# A nanobody interface with CutA

The target is the divalent-cation tolerance protein CutA from Pseudomonadota, and the binder is a 125-residue nanobody. All structures and binding outcomes here are predictions, with no measurements behind them.

Target sequence: MKNNAERCWVAYSTVDSHGRATALAHRLVDEQLVACVNIVGPVESVYRWQGKVEQTKEWMLMMKCSESQCEELKRALPRLHGYEVPELILLPIADGHVPYLDWIAASGKGAGA

Starting design: QVQLQESGGGLVQPGGSLRLSCAASGFTFSDYIMSWVRQAPGEGREWVSYILKDGDMTYYADSVKGRFTIARDNVKNTLYLLMDSLKSDDTAVYYCARNPGRGRSLSNIDYLDVWGQGTQVTVSS

The two are predicted to dock like this:
Amino acid sequence: MKNNAERCWVAYSTVDSHGRATALAHRLVDEQLVACVNIVGPVESVYRWQGKVEQTKEWMLMMKCSESQCEELKRALPRLHGYEVPELILLPIADGHVPYLDWIAASGKGAGA
Amino acid sequence: QVQLQESGGGLVQPGGSLRLSCAASGFTFSDYIMSWVRQAPGEGREWVSYILKDGDMTYYADSVKGRFTIARDNVKNTLYLLMDSLKSDDTAVYYCARNPGRGRSLSNIDYLDVWGQGTQVTVSS
């Protein structure tokens, strides 16, 4: 077990196509903003926008990242995403398989890009 | 005055190439996603491609993937569409459009807020 000052996080976002999800996922991992991304979809998104209820297909990105990656992820994802108001929510990981959590925690230590 | 002006359309043989340009003025070009849309004779408008603000990420409709390339020059405030391996089905008026990223679909043309007047591309069979 590492010094547990560093928490790991799950982050969620959604995009409007599988191709965009794939491209964004690869870029996030390549830039070491997250440890990994699961792409889930298609999902149906139902939401209110400019006074109307809309429904469309999206693809979810489920991201795993370390505490040290969170601030840069919060800055970078809106810039890379394209939506005017992109989804980005972060949930703390309360517990898990320690070697996997250690792997996530180590992901933020690479050379910058 | 916010304006988009396309150019570079024309008549081309099947298998040929064209480069479309779109000059933007009256707004901060680098703050917007930009899109190409086309309308074939007797058809509705069809989204073709979009490019994110700094030019790093691009996406294409399946019908043009591998043949068309979108690019932007944020210094010259110009959007481009390089069209290769043109087919008769590509005959259309091509529109440049500003994409504010509204809603949850970047390819949904209903959310494009500024449009050019269009440039005609004709691929003769």

Numbering runs sequentially along each chain, with no antibody scheme. Residues are the binder's unless marked as the target's.

Initially, CDR2 lies along a helix bearing target Arg20, Ala23 and Arg27, while Ile33 of CDR1 rests on target Gly82. CDR3 reaches an aromatic, acidic patch that includes target Tyr47, Trp49, Glu58, Tyr83 and Glu87. Each round modifies the parent sequence, the best design so far, and substitutions carry forward only where stated.

## The CDR2 face and CDR3 loop

Round 1 tries Tyr50→Lys + Gly101→Trp. Tyr50 hydrogen-bonds to target Arg20, and Gly101 shares a backbone hydrogen bond with target Glu84. In the model, the pair renders the binder far less sticky toward CutA. No reliable pose emerges; lysine may repel the arginine, and tryptophan may crowd the backbone.

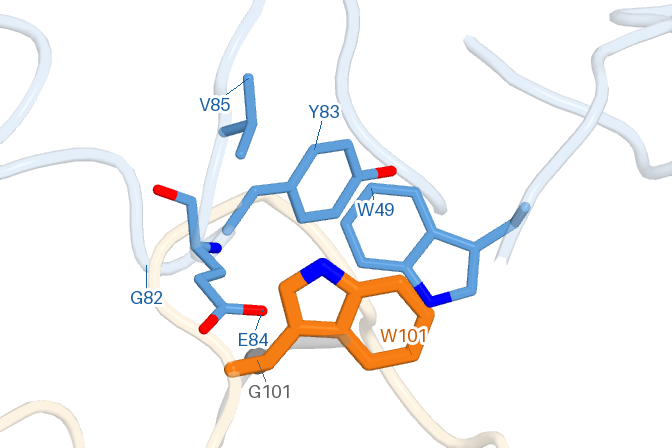
Gly101→Trp overlaid on the parent pose near target Tyr83 and Glu84, with the old residue gray, the new orange and the target blue. Throughout, dashed lines are the polar contacts of just the one model drawn; some don't hold up in repeat predictions, and the text doesn't count them.

Round 2 makes Gly103→Ala + Leu106→Met. Gly103 grazes the target's aromatic patch, while Leu106 sits against target Arg20, Gly82 and Tyr83. The predicted hold becomes much looser than the parent's. The variant cannot be placed reliably, perhaps because the loop needs glycine's flexibility or leucine's shape.

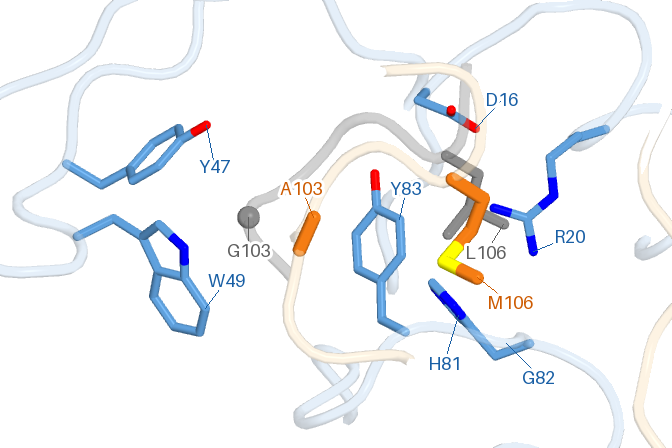
Gly103→Ala + Leu106→Met near target Asp16, Tyr47 and Tyr83.

Round 3 pairs Met57→Phe + Leu106→Gln. Met57 touches target Ala23, and Leu106 leans on target Tyr83 and nearby residues. Calculations indicate that the pair strongly disfavors complex formation. The pose is uncertain, but polar glutamine plausibly suits leucine's packing site poorly.

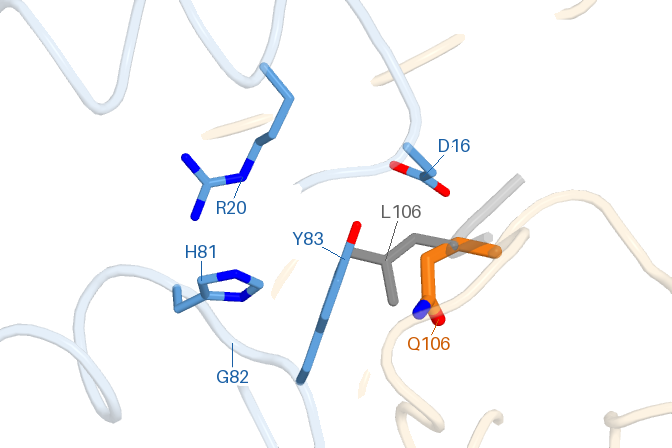
Leu106→Gln beside target Arg20, Gly82 and Tyr83.

Round 4 introduces Leu52→Tyr + Met57→Tyr. Leu52 skims target Arg20 and Leu80 through Gly82, and Met57 meets target Ala23. The variant is predicted to engage CutA far less strongly than its parent. Its contacts are unresolved; two added rings may overfill this space.

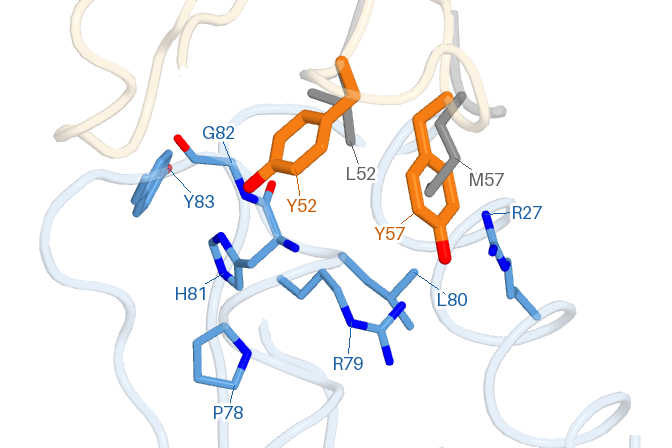
Leu52→Tyr + Met57→Tyr overlaid on the parent pose near target Arg27, Leu80 and His81.

Round 5 changes the same two contacts with Leu52→Glu + Met57→Leu. The modelled binder comes out much less sticky, with no dependable pose. Burying a glutamate could be costly, or branched leucine could fit the helix worse than methionine.

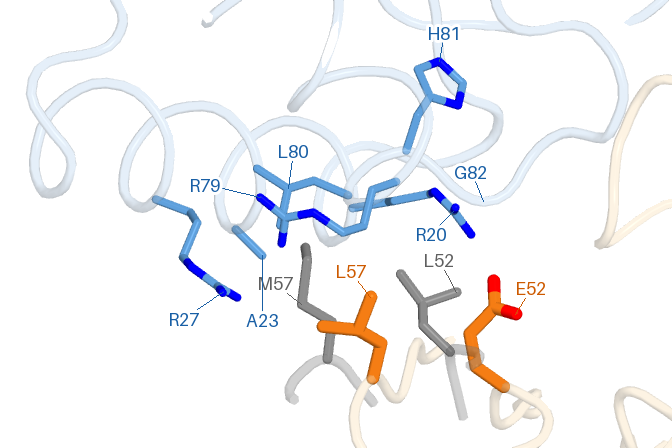
Leu52→Glu + Met57→Leu near target Arg20, Ala23 and Leu80.

## Around the target's Arg27 and Trp49

Round 6 tries Tyr50→Arg + Arg102→Tyr. Tyr50 bonds to target Arg20, and Arg102 lies against target Trp49. The pair leaves the computed hold far looser, and the pose unsettled. Placing one arginine beside another may be responsible.

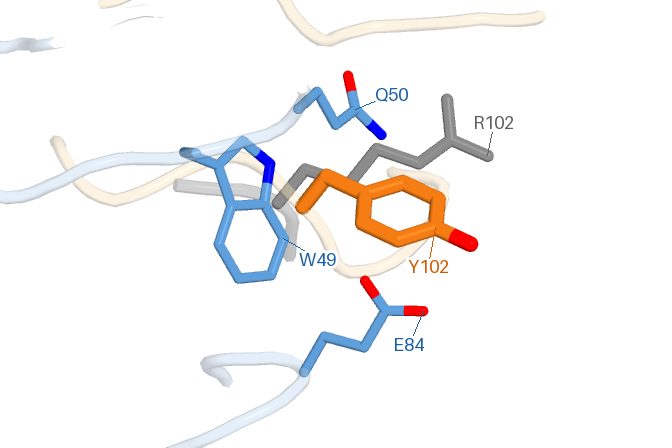
Arg102→Tyr overlaid on the parent pose near target Trp49, Gln50 and Glu84.

Round 7 tries Asp56→Tyr + Arg102→Tyr. Asp56 forms a salt bridge with target Arg27, and Arg102 contacts target Trp49. Calculations indicate that the pair favors complex formation, and the variant becomes the parent sequence. Tyr56 lies against target Arg27 and Tyr102 against target Trp49 and Glu84, while Tyr59 loses contact with target Arg20. Aromatic packing may outweigh the lost salt bridge, though neither substitution is isolated. Since Tyr102 is accommodated here, Tyr50→Arg looks the likelier problem in round 6.

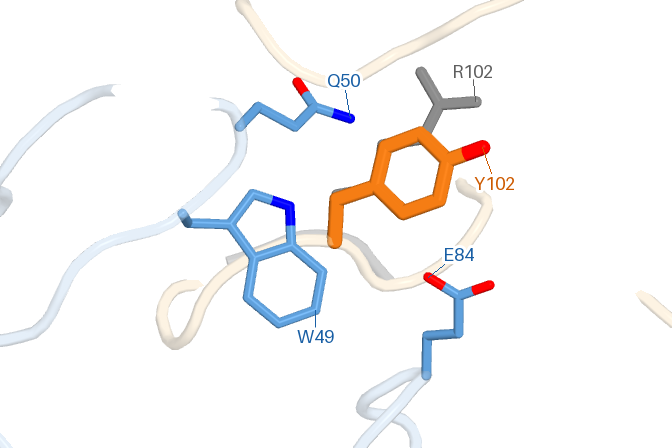
Arg102→Tyr beside target Trp49, Gln50 and Glu84.

Round 8 makes Tyr50→Lys + Tyr111→Asn. Tyr50 now hydrogen-bonds to target Asp16 while touching target Arg20; Tyr111 rests on target Trp49 and bonds to target Glu54. Predicted engagement is far weaker than the parent's, with no trustworthy pose. Losing both rings probably sacrifices packing and hydrogen bonding together.

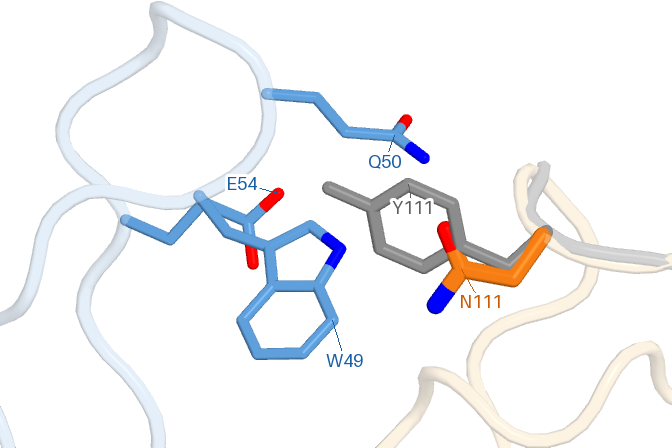
Tyr111→Asn overlaid on the parent pose near target Trp49 and Glu54.

## The target's Gly82–Glu84 loop and neighboring helix

Round 9 combines Tyr56→His + Gly101→Tyr. Tyr56 contacts target Arg27, and Gly101 bonds to the backbone of target Glu84. In the model, the binder turns far less sticky. Its placement is unclear, but a ring at 101 may force the backbones apart.

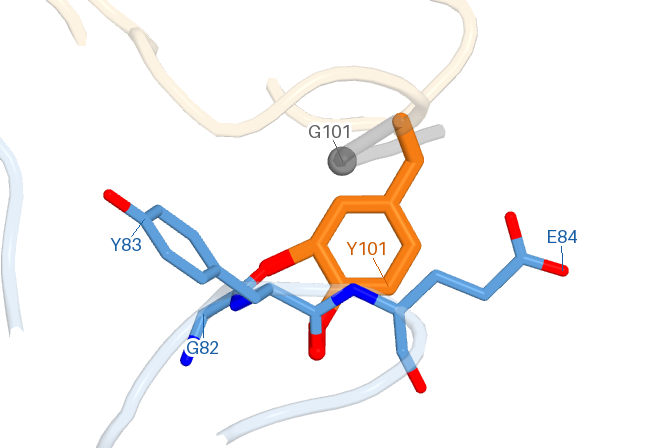
Gly101→Tyr beside target Gly82, Tyr83 and Glu84.

Round 10 introduces Ile33→His + Leu52→Glu. Ile33 rests on target Gly82, which Leu52 only brushes. The expected hold is much looser than the parent's, and no pose is convincing. This spot may prefer nonpolar neighbors, consistent with round 5.

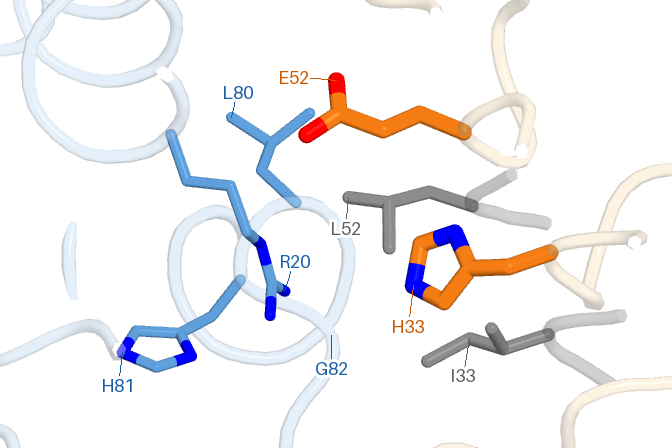
Ile33→His + Leu52→Glu near target Arg20, His81 and Gly82.

Round 11 tries Arg104→Met + Leu106→Val. Arg104 forms salt bridges with target Glu58 and Glu87 and lies against target Tyr47 and Tyr83; Leu106 contacts target Asp16, Gly82 and Tyr83. By calculation, the pair heavily disfavors complex formation. No reliable contacts emerge, but methionine cannot form salt bridges, and shorter valine may leave a gap.

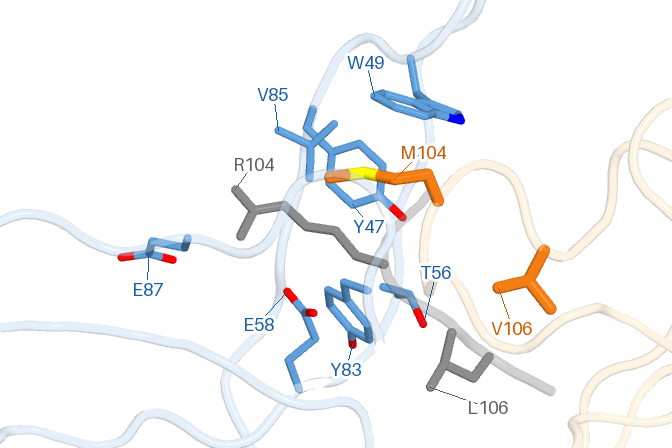
Arg104→Met + Leu106→Val near target Tyr47, Glu58, Tyr83 and Glu87.

Round 12 makes Met57→Trp + Tyr59→Asn. Met57 now spans target Ala23, Leu24 and Arg27, and Tyr59 touches target Ser17. The variant is predicted to engage CutA more strongly and becomes the parent sequence. Trp57 covers target Gly19, Arg20 and Ala23, Asn59 scarcely reaches target Ser17, and Leu106 loses contact with target Gly82. The broad indole may suit the helix's small glycine and alanine, although the gain could also come from Asn59.

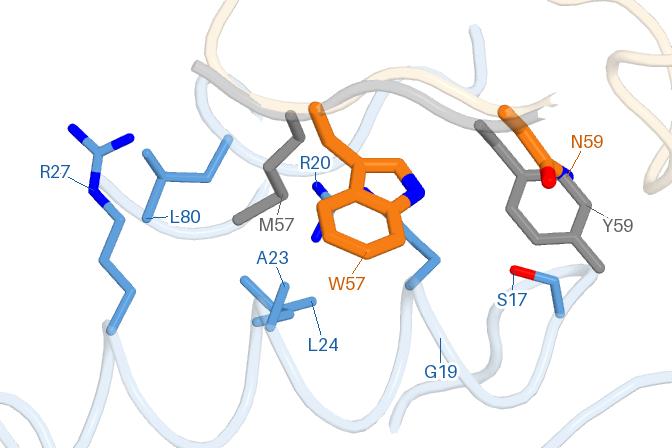
Met57→Trp + Tyr59→Asn near target Ser17, Gly19, Arg20 and Ala23.

Round 13 pairs Tyr56→Asp + Gly101→Met, at the contacts with target Arg27 and Glu84 respectively. This renders the modelled binder much less sticky, without a settled pose. Aspartate is accommodated in the starting design, so suspicion falls mainly on the side chain added at 101.

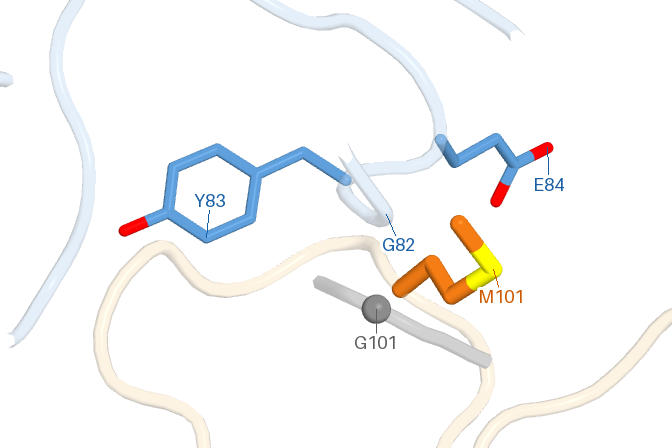
Gly101→Met beside target Gly82, Tyr83 and Glu84.

Round 14 tries Tyr56→Asp + Trp57→Arg. Both rings lie along the target helix, between its Gly19 and Arg27. The pair leaves the predicted hold far looser. The geometry is uncertain, but packing is probably lost, and Arg57 may be repelled by the helix's arginines.

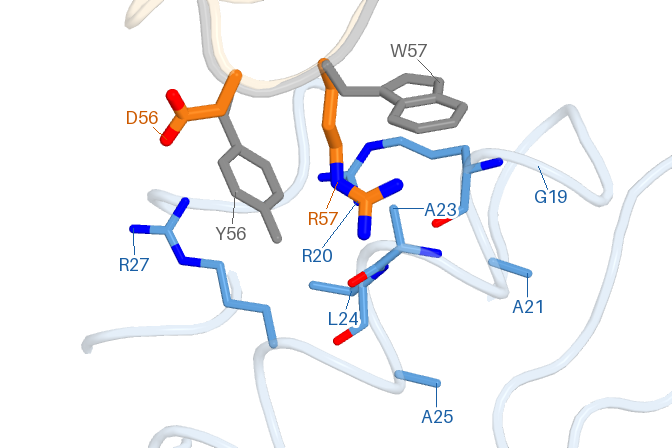
Tyr56→Asp + Trp57→Arg overlaid on the parent pose near target Arg20, Ala23 and Arg27.

## The CDR3 tip and CDR2 edge

Round 15 combines Gly101→Asp + Arg104→Tyr. Gly101 bonds to target Glu84, and Arg104 pairs with target Glu58 and Glu87. Calculations indicate that complex formation is strongly disfavored, and give no dependable pose. A more negative loop probably suits this acidic patch badly.

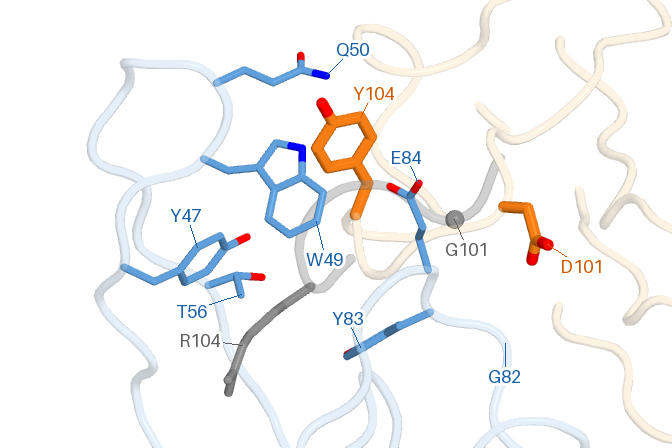
Gly101→Asp + Arg104→Tyr overlaid on the parent pose near target Tyr47, Tyr83 and Glu84.

Round 16 makes Arg104→Gln + Ser105→Val. Beside the salt-bridging Arg104, Ser105 lightly touches target Asp16, Tyr47, Thr56 and Tyr83. Computed engagement is far weaker than the parent's, with contacts unresolved. Glutamine's polarity may be no replacement for charge, and valine may add crowding.

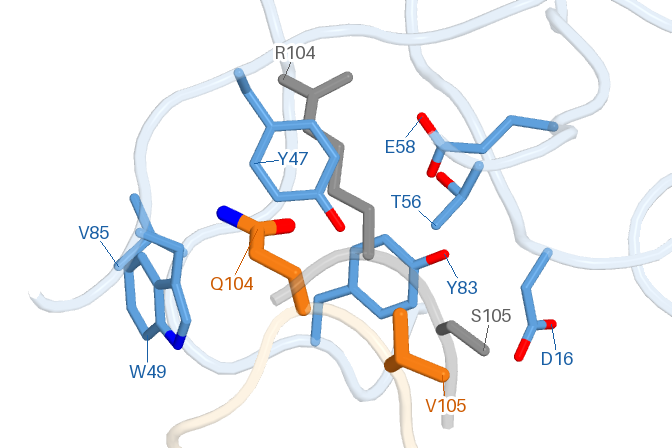
Arg104→Gln + Ser105→Val near target Tyr47, Thr56 and Glu58.

Round 17 introduces Arg104→Ser + Tyr111→Leu. Arg104 reaches target Glu58 and Glu87, and Tyr111 bonds to target Glu54. In the model, the binder becomes far less sticky and lacks a clear placement. Both substitutions likely deprive target glutamates of partners.

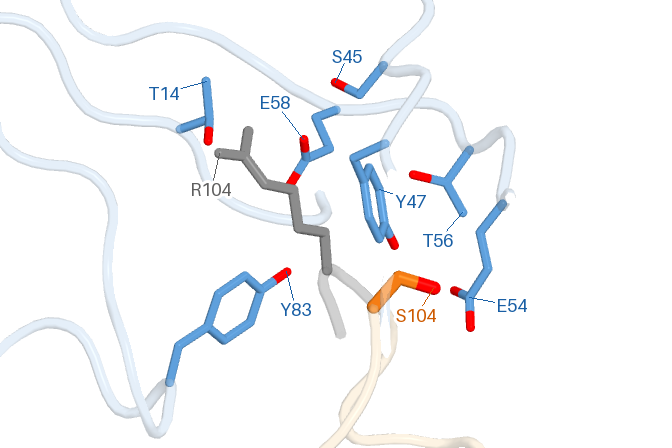
Arg104→Ser near target Thr14, Tyr47, Glu58 and Tyr83.

Round 18 tries Gly101→Arg + Ser105→Ala. Gly101 bonds to the backbone of target Glu84, while Ser105 grazes target Thr56 and its surroundings. The predicted hold ends up much looser, with no credible pose. Crowding at 101 would again explain this, though serine's lost hydroxyl may contribute.

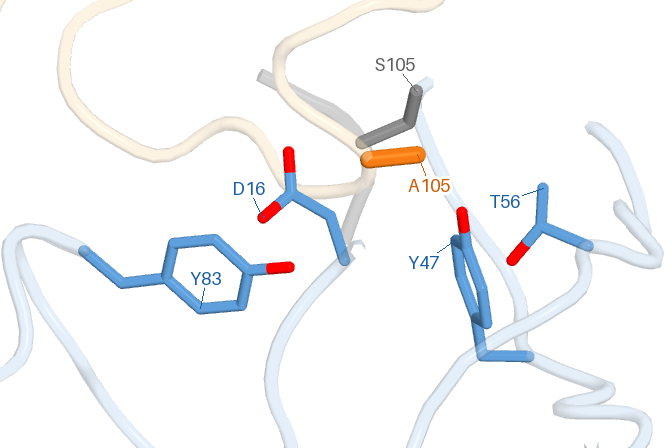
Ser105→Ala near target Asp16, Tyr47, Thr56 and Tyr83.

Round 19 pairs Tyr56→Glu + Trp57→Met. Tyr56 lies against target Arg27, and Trp57 covers target Gly19, Arg20 and Ala23. Calculations indicate that the pair favors complex formation, and both substitutions are kept. Glu56 hardly touches target Arg27, while Met57 regains target Ala23, Leu24 and Arg27. Tyr50 gains packing against target Asp16, and Leu52 against target Gly82. CDR2 may simply seat better as a whole; the contacts of Glu56 do not explain the gain.

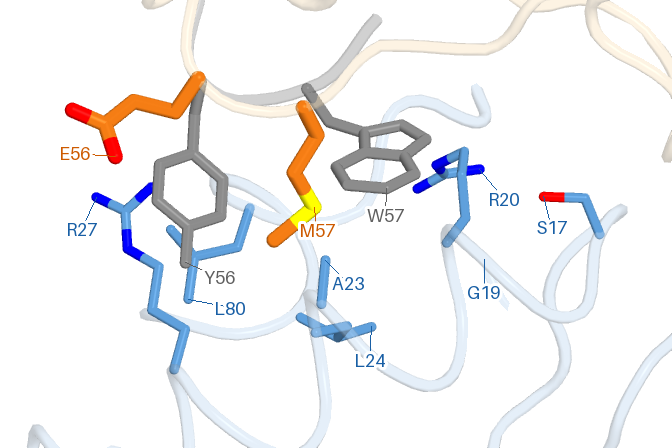
Tyr56→Glu + Trp57→Met beside target Ala23, Leu24 and Arg27.

## The whole interface

The round 19 variant is the best overall, with a confidently modelled interface and far better predicted binding than the start. Its net substitutions are Asp56→Glu + Tyr59→Asn + Arg102→Tyr.

Final design: QVQLQESGGGLVQPGGSLRLSCAASGFTFSDYIMSWVRQAPGEGREWVSYILKDGEMTNYADSVKGRFTIARDNVKNTLYLLMDSLKSDDTAVYYCARNPGYGRSLSNIDYLDVWGQGTQVTVSS

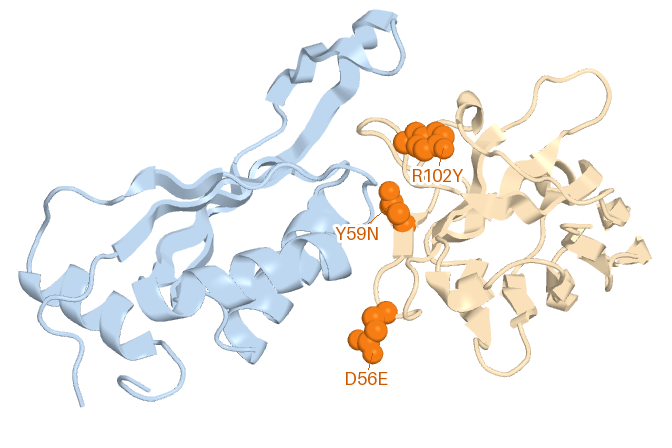
The final complex, with CutA pale blue, the binder pale orange and side chains that differ from the start as orange spheres.

Because substitutions always come in pairs, preferences at single positions are inferences. In CDR3, the predictions favor glycine at 101 for a close backbone approach, arginine at 104 for target Glu58 and Glu87, and leucine at 106 against target Tyr83. Tyrosines at 102 and 111 suit target Trp49. Elsewhere, they favor Tyr50 beside target Asp16 and Arg20, nonpolar Ile33 and Leu52 over target Gly82, and methionine or tryptophan at 57 along the helix. Positions 56 and 59 appear more adaptable, and in the final model it is Asp54 that forms the salt bridge with target Arg27.

The predictions argue against adding a side chain at 101, replacing Arg104 or Leu106, putting positive charge at 50 or 57, and placing glutamate or a bulky ring at 52.